Interviewer: The target is a DUF177 domain-containing protein from Campylobacterales: MKIEFRKLPTVKKDFSTSLLSVKFEGTFCKISSTLAKFETTLRGTIECACCRCSETDTLDLDETFDFLVSDRVHKNEESEDLIIELNNDIIDFDEIIQSEVASFQSEYYLCDTCKENNEDFEKEF

The starting binder is a nanobody: EVQLVESGGGLVQPGGSLRLSCAASGVTYSSYVMGWFRQAPGKGREFVATHTPIGNSYRTNYADSVKGRFTISRDNAGNSVYLQMNSLRAEDTAVYYCLFLELAPPGSLSYPAYWGQGTQVTVSS

The two are predicted to dock like this:
Amino acid sequence: MKIEFRKLPTVKKDFSTSLLSVKFEGTFCKISSTLAKFETTLRGTIECACCRCSETDTLDLDETFDFLVSDRVHKNEESEDLIIELNNDIIDFDEIIQSEVASFQSEYYLCDTCKENNEDFEKEF
Amino acid sequence: EVQLVESGGGLVQPGGSLRLSCAASGVTYSSYVMGWFRQAPGKGREFVATHTPIGNSYRTNYADSVKGRFTISRDNAGNSVYLQMNSLRAEDTAVYYCLFLELAPPGSLSYPAYWGQGTQVTVSS
Repeated sequence: MKIEFRKLPTVKKDFSTSLLSVKFEGTFCKISSTLAKFETTLRGTIECACCRCSETDTLDLDETFDFLVSDRVHKNEESEDLIIELNNDIIDFDEIIQSEVASFQSEYYLCDTCKENNEDFEKEF
Repeated sequence: EVQLVESGGGLVQPGGSLRLSCAASGVTYSSYVMGWFRQAPGKGREFVATHTPIGNSYRTNYADSVKGRFTISRDNAGNSVYLQMNSLRAEDTAVYYCLFLELAPPGSLSYPAYWGQGTQVTVSS
């Protein structure tokens, strides 16, 4: 799902979309001429390869994901919020899902079996 | 095929600094999550930091144990990721591994992971 930044409402609007096994839901609205606020959840399942044994593992996603979107380079030193700077004023929801899933996957790399062994095994690819 | 080579490890005194580098070869024109993990003797591999592309921006995440002391950065032109480690402590002693997650193709949630061979960091008086 894609939406133009300039078409975002100033009153909160509900949205629901999915990419494969992940559901991305919440609200969005403009909070200024250059910023929009998203209050969202990501829910579903994803596949990760264990960094030790390379076997596919399934992880459950149930995350609150709140962020800002900007149509330009934006500096906000008063906030620790994530600000996503857009390409060509397009909000690509699939790209946002992909990025958040990748961030989550990048923090998880041992399957249950490898965690229990707590030993080095052959290198993974 | 993507191959990763870490460098910059070594022996340093507590309170010292090191800068780790990881260079990739065989990369595609895909976007990558870039990150660092570490493994201390007798422990499992643990997350240190990630640098994730999203829109025209990047998201950084740090393990709580390194926040304020470590800084992750990247050089897309050189397909490299860096870890600046300041105020080093004995508990930072570990083999440090870099990670690249390939963010392709669009509409996929299954991201190939590539790991380096590791570089030893030893913090000792």

Designer: Every structure and binding effect we discuss is a computational prediction, not a measurement.

Interviewer: Numbering sequentially along each chain, would G107Y/L109T in the binder's CDR3 help or hurt the interaction?

Designer: Hurt, by prediction, so the starting design remains our reference for comparison. Binder Leu109 rests against target Leu19, Leu20, Val22, Gln98 and Val101, a mostly hydrophobic patch that threonine abandons. The new Tyr107 covers the two leucines, but the pose shifts, and neither mutation can be blamed alone.

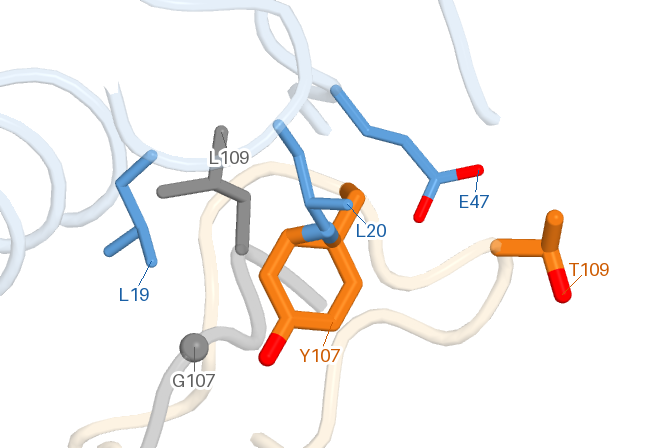
L109T and G107Y near target Leu19, Leu20 and Glu47, with the old binder overlaid on the new pose, old side chains gray, new ones orange and target residues blue. The close-ups each come from a single predicted structure, whose polar contacts are dashed; the text goes by what most predictions agree on, which may be fewer bonds.

Interviewer: Assume N56F/Y111E were introduced. Is binding predicted to drop?

Designer: Yes, it's predicted to drop. In CDR2, Phe56 keeps the backbone pairing with target Glu85 but loses asparagine's hydrogen bonds to Leu86 and Asn87. In CDR3, Tyr111 lies against target Ala102 and Gln105 and bonds to the Gln98 backbone, whereas glutamate finds no lasting contact. Either loss could matter.

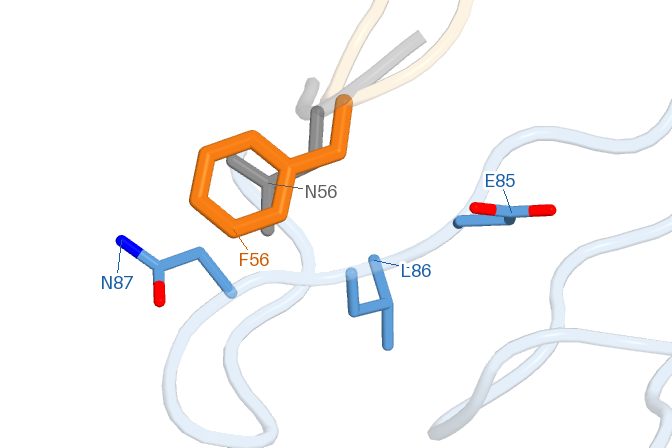
N56F beside target Glu85, Leu86 and Asn87.

Interviewer: Could R59K/A104G/A113S cost the binder some of its grip?

Designer: No, the predicted grip tightens, and this becomes the reference. In CDR2, Lys59 preserves arginine's contact with target Leu82 and salt bridge to Glu100. In CDR3, Gly104 gains a backbone hydrogen bond to target Gln98, while Ser113 makes no stable contact. The new bond may help, but the trial doesn't isolate it.

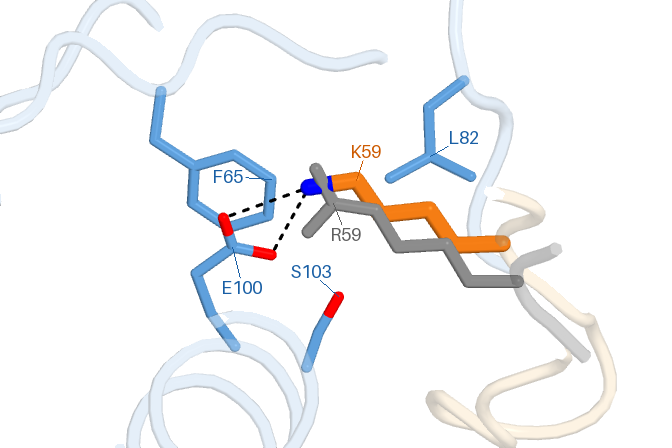
R59K among target Phe65, Leu82, Glu100 and Ser103.

Interviewer: Explain what S57H/L101H does to binding.

Designer: It impairs predicted binding. CDR2's Ser57 hydrogen-bonds to the backbone of target Ile83 and Glu85, which the bulkier histidine only grazes. CDR3's His101 adds a bond to target Gln105, but binder Tyr111 loses its hold on target Gln98 and Ala102. The losses apparently outweigh the gain.

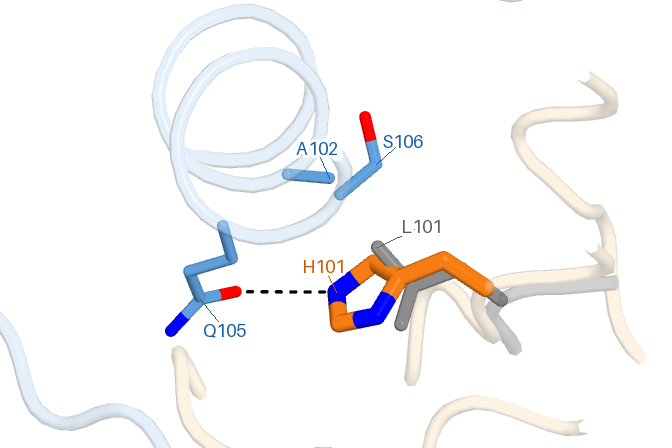
L101H beside target Ala102, Gln105 and Ser106.

Interviewer: Is G55L/G107P/L109S favourable or unfavourable for binding?

Designer: Neither; it looks neutral in the prediction, so the reference stays. Ser109 gives up leucine's hydrophobic patch, and Pro107, like glycine, only skims the target. Meanwhile the pose shifts, and Leu55 settles against target Ile84, Glu95 and Ile96, where glycine offered little. New packing in CDR2 may offset the loss in CDR3.

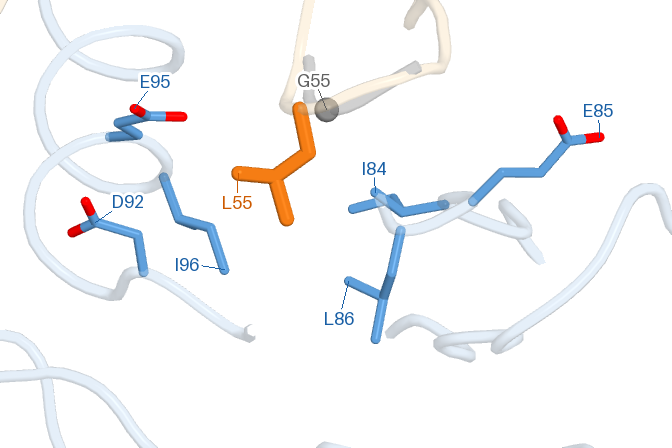
G55L near target Ile84, Glu95 and Ile96.

Interviewer: How does V33Y/G104H alter the interaction?

Designer: The modelled interaction is greatly diminished. CDR1's Val33 touches target Ala102, and tyrosine extends to Ser103 and Ser106, while His104 keeps the backbone bond to target Gln98. However, binder Ser57 and Ser108 each lose a hydrogen bond. A large ring against the target helix may unsettle the fit elsewhere.

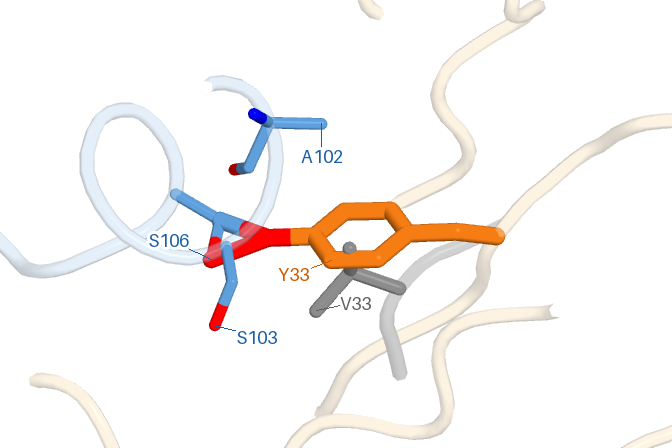
V33Y against target Ala102, Ser103 and Ser106.

Interviewer: Would I54L/S108Y help or hurt?

Designer: It's expected to hurt. CDR2's Ile54 nestles against target Phe65, Ile84 and Ser99; leucine keeps Ile84 but trades the others for Leu82 and Ile96. Tyr108 retains the backbone bond to target Gln98, yet binder Ser57 loses both its hydrogen bonds and Tyr111 loses one. Shape may matter at position 54, beyond hydrophobicity alone.

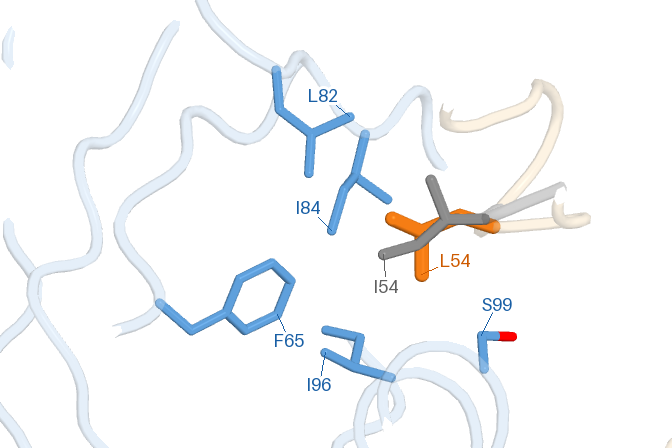
I54L among target Phe65, Leu82, Ile84, Ile96 and Ser99.

Interviewer: Assume I54A/Y111T were introduced. Is binding predicted to drop?

Designer: Yes, a drop is predicted. Both side chains shrink, and the pose moves. Ala54 merely brushes the target strand around Ile84. Thr111 touches target Ala102 and bonds to Gln105, but lacks tyrosine's reach to Gln98 and Val101. Both sites probably bury less surface.

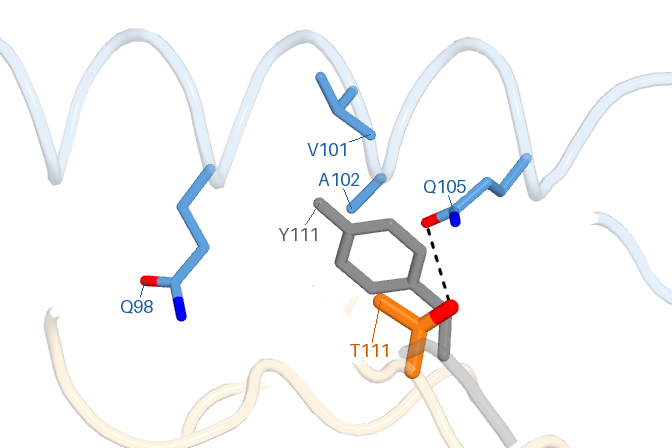
Y111T beside target Gln98, Val101, Ala102 and Gln105.

Interviewer: Could I54R/N56I/S108L cost the binder some grip?

Designer: Yes, the predicted grip loosens sharply. No reliable pose emerges, so the new contacts are unknown. Chemically, Arg54 brings charge to where isoleucine met target Phe65 and Ile84, and Ile56 lacks asparagine's hydrogen-bonding amide. Those are plausible causes, though Leu108 may contribute.

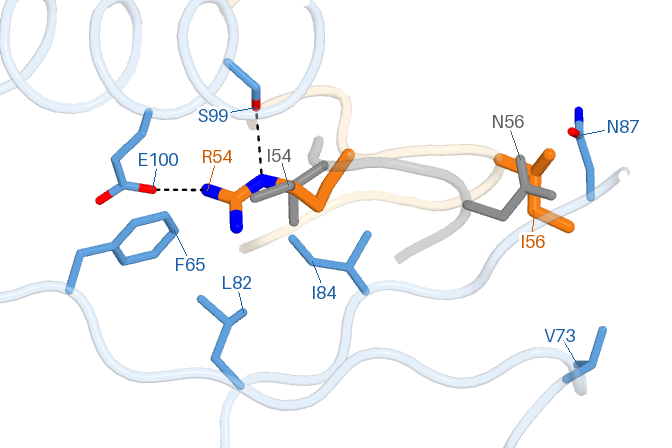
I54R and N56I with target Phe65, Ile84, Asn87 and Ser99.

Interviewer: Explain what I54F/G55F/N56H does to binding.

Designer: It severely impairs computed binding. Again the binder can't be placed with confidence, so contacts offer no explanation. Three consecutive rings may be too bulky for the stretch of CDR2 that otherwise fits against target Ile84 and Glu85.

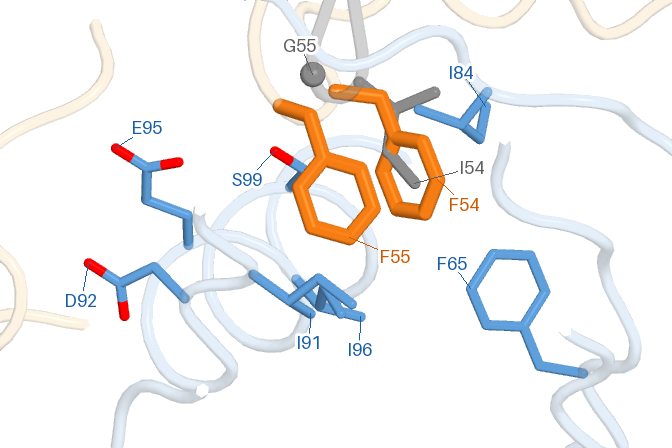
I54F and G55F with target Phe65, Ile84, Glu95 and Ile96.

Interviewer: Is S30D/T50S favourable or unfavourable?

Designer: Favourable, by prediction, and it becomes the reference. In CDR2, Thr50 simply rests against target Ser106, whereas the smaller serine hydrogen-bonds to it. Binder Leu101 also gains contact with target Gln105. CDR1's Asp30, like the serine before it, has no persistent target partner, though an indirect contribution is possible.

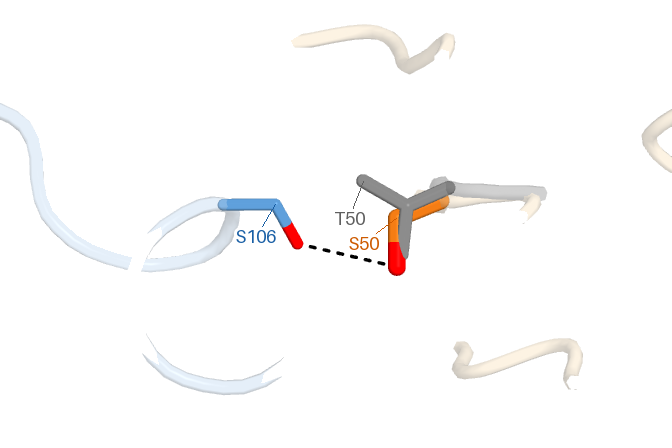
T50S beside target Ser106.

Interviewer: How does V33I/S57R alter the interaction?

Designer: The predicted interaction is greatly diminished. Ile33 touches target Ala102 as valine does. Arg57 gains a salt bridge to target Glu85 and a bond to the His74 backbone, but surrenders serine's bonds to the Ile83 and Glu85 backbone. Binder Ser50 loses its bond too. Pairing charges seems a poor substitute for that close fit.

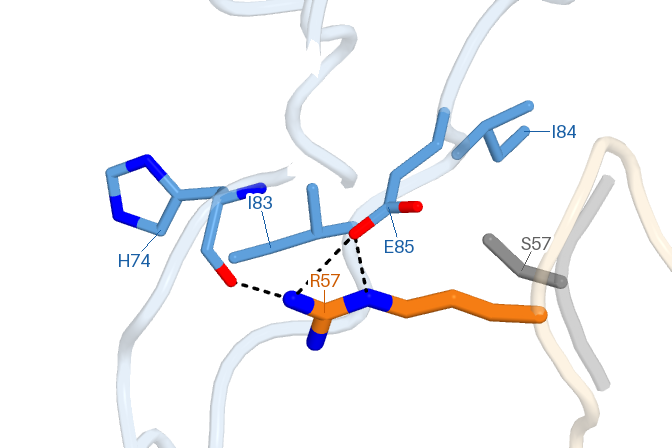
S57R near target His74, Ile83, Ile84 and Glu85.

Interviewer: Would G104L/P105G/Y111F help or hurt?

Designer: Neither, really, in the prediction, so the reference is unchanged. Binder positions 104 and 105 still bond to target Gln98 through their backbones. Phe111 loses tyrosine's bond to the target Gln98 backbone but keeps the ring's packing and adds a backbone bond to Gln105. That suggests the ring matters more than its hydroxyl.

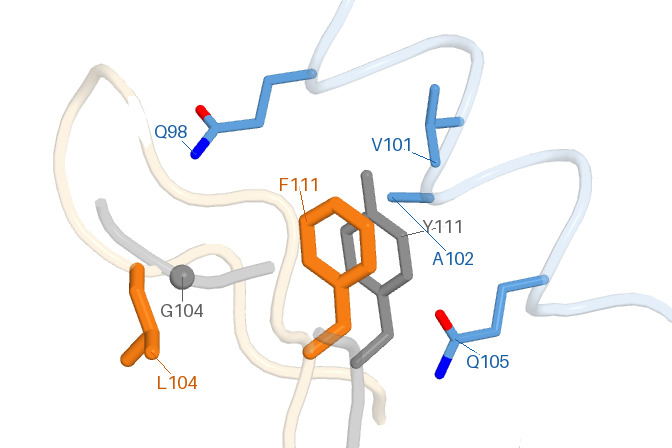
Y111F and G104L near target Gln98, Val101, Ala102 and Gln105.

Interviewer: Assume V33T/S50N/S57W were introduced. Is binding predicted to drop?

Designer: Yes, it's predicted to drop steeply. Thr33 makes only glancing contact with target Ala102, and Trp57 leans on target Glu85 without serine's two hydrogen bonds. Asn50 adds a bond to the target Ser103 backbone, apparently too little to compensate. Bulk at position 57 is again a suspect, though it never changes alone.

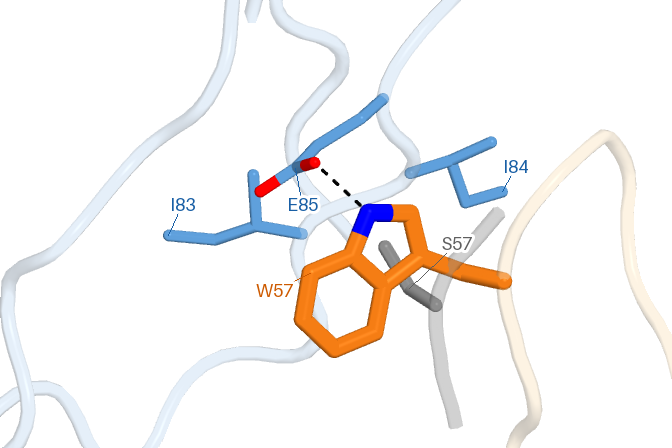
S57W beside target Ile83, Ile84 and Glu85.

Interviewer: Could G104E/S108R/Y111E cost the binder some grip?

Designer: Yes, the modelled grip loosens. Glu104 and Arg108 preserve their backbone bonds to target Gln98. Glu111 also bonds to that residue but loses all of tyrosine's packing along the helix, and binder Ser50 loses its bond to target Ser106. Replacing the ring with a charge is the likeliest problem.

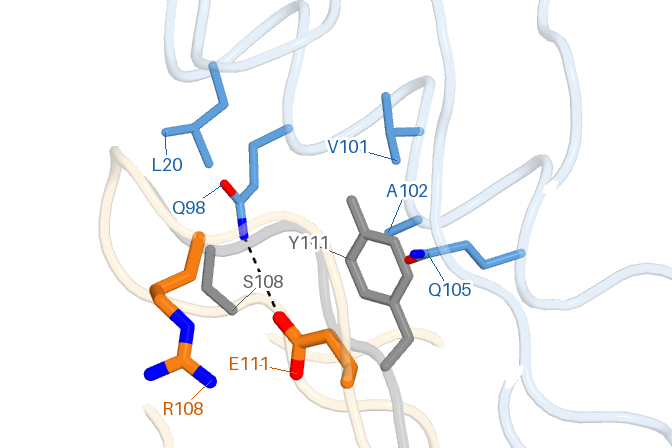
Y111E and S108R near target Leu20, Gln98, Val101, Ala102 and Gln105.

Interviewer: Explain what N56Y/P105K does to binding.

Designer: It impairs predicted binding, and the contacts don't show why. Tyr56 keeps asparagine's backbone pairing with target Glu85 and its bond to Asn87, even adding packing there. Lys105 keeps proline's backbone bond to target Gln98.

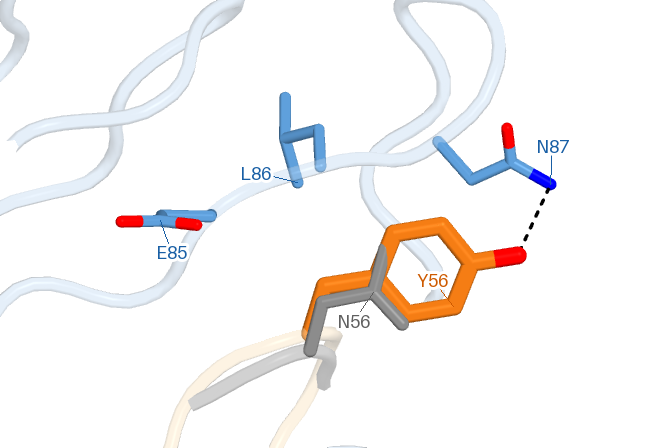
N56Y beside target Glu85, Leu86 and Asn87.

Interviewer: Is S31N/P112T favourable or unfavourable?

Designer: Favourable in the prediction, making it the reference. Neither position, in CDR1 and CDR3 respectively, holds the target before or after. Elsewhere, binder Leu103 gains packing against target Gln98 and Ala102, and binder Val33 against target Ser106, while a few contacts disappear, including binder Ser50's hydrogen bond. The loops may settle differently, but no direct contact explains the gain.

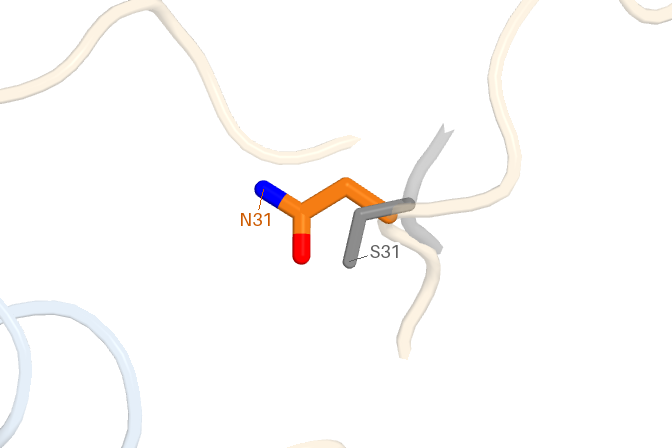
S31N, with no target residue close enough to be drawn.

Interviewer: How does S50I/G104N/P105R alter the interaction?

Designer: The computed interaction is greatly diminished. Ile50 presses against target Ser103, which serine only brushes. Asn104 loses the backbone bond to target Gln98, while Arg105 keeps its own. Hydrophobic bulk beside the target's serines or an altered CDR3 shape could be responsible.

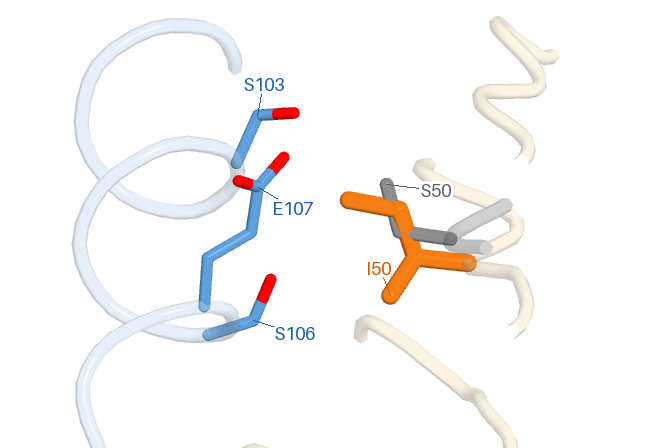
S50I near target Ser103, Ser106 and Glu107.

Interviewer: Which design comes out best overall?

Designer: The one carrying S30D/S31N/T50S/R59K/A104G/P112T/A113S, predicted to bind far better than the start: EVQLVESGGGLVQPGGSLRLSCAASGVTYDNYVMGWFRQAPGKGREFVASHTPIGNSYKTNYADSVKGRFTISRDNAGNSVYLQMNSLRAEDTAVYYCLFLELGPPGSLSYTSYWGQGTQVTVSS

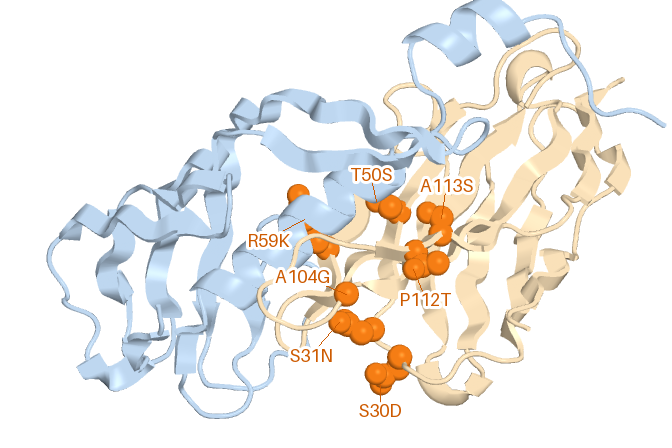
The whole final complex, with the target pale blue, the binder pale orange and side chains that differ from the start as orange spheres.

Interviewer: What does this target want from a binder?

Designer: The final interface is confidently predicted and centres on two surfaces. Around the target's Ile83 to Glu85 strand, the predictions favor a closely fitting CDR2: branched, hydrophobic Ile54, small hydrogen-bonding Asn56 and Ser57, and a positive charge at 59 facing target Glu100.

Along the target's Gln98 to Glu107 helix, they favor compact binder residues at 33 and 50, with hydrophobic packing from Phe37, Phe47, Leu99, Leu101 and Leu103. Binder positions 104, 105 and 108 hold target Gln98 through their backbones, and binder Leu109 covers target Leu19 and Leu20, though its loss can apparently be offset. An aromatic ring is favored at binder position 111, which in the final model meets target Cys48, Ala49 and Gln105.

The predictions argue against enlarging binder positions 33, 50, 56 or 57, replacing Ile54, or removing the ring at 111. Since the mutations come in groups, these preferences are inferences. What fares best is keeping those anchors and making modest changes around them.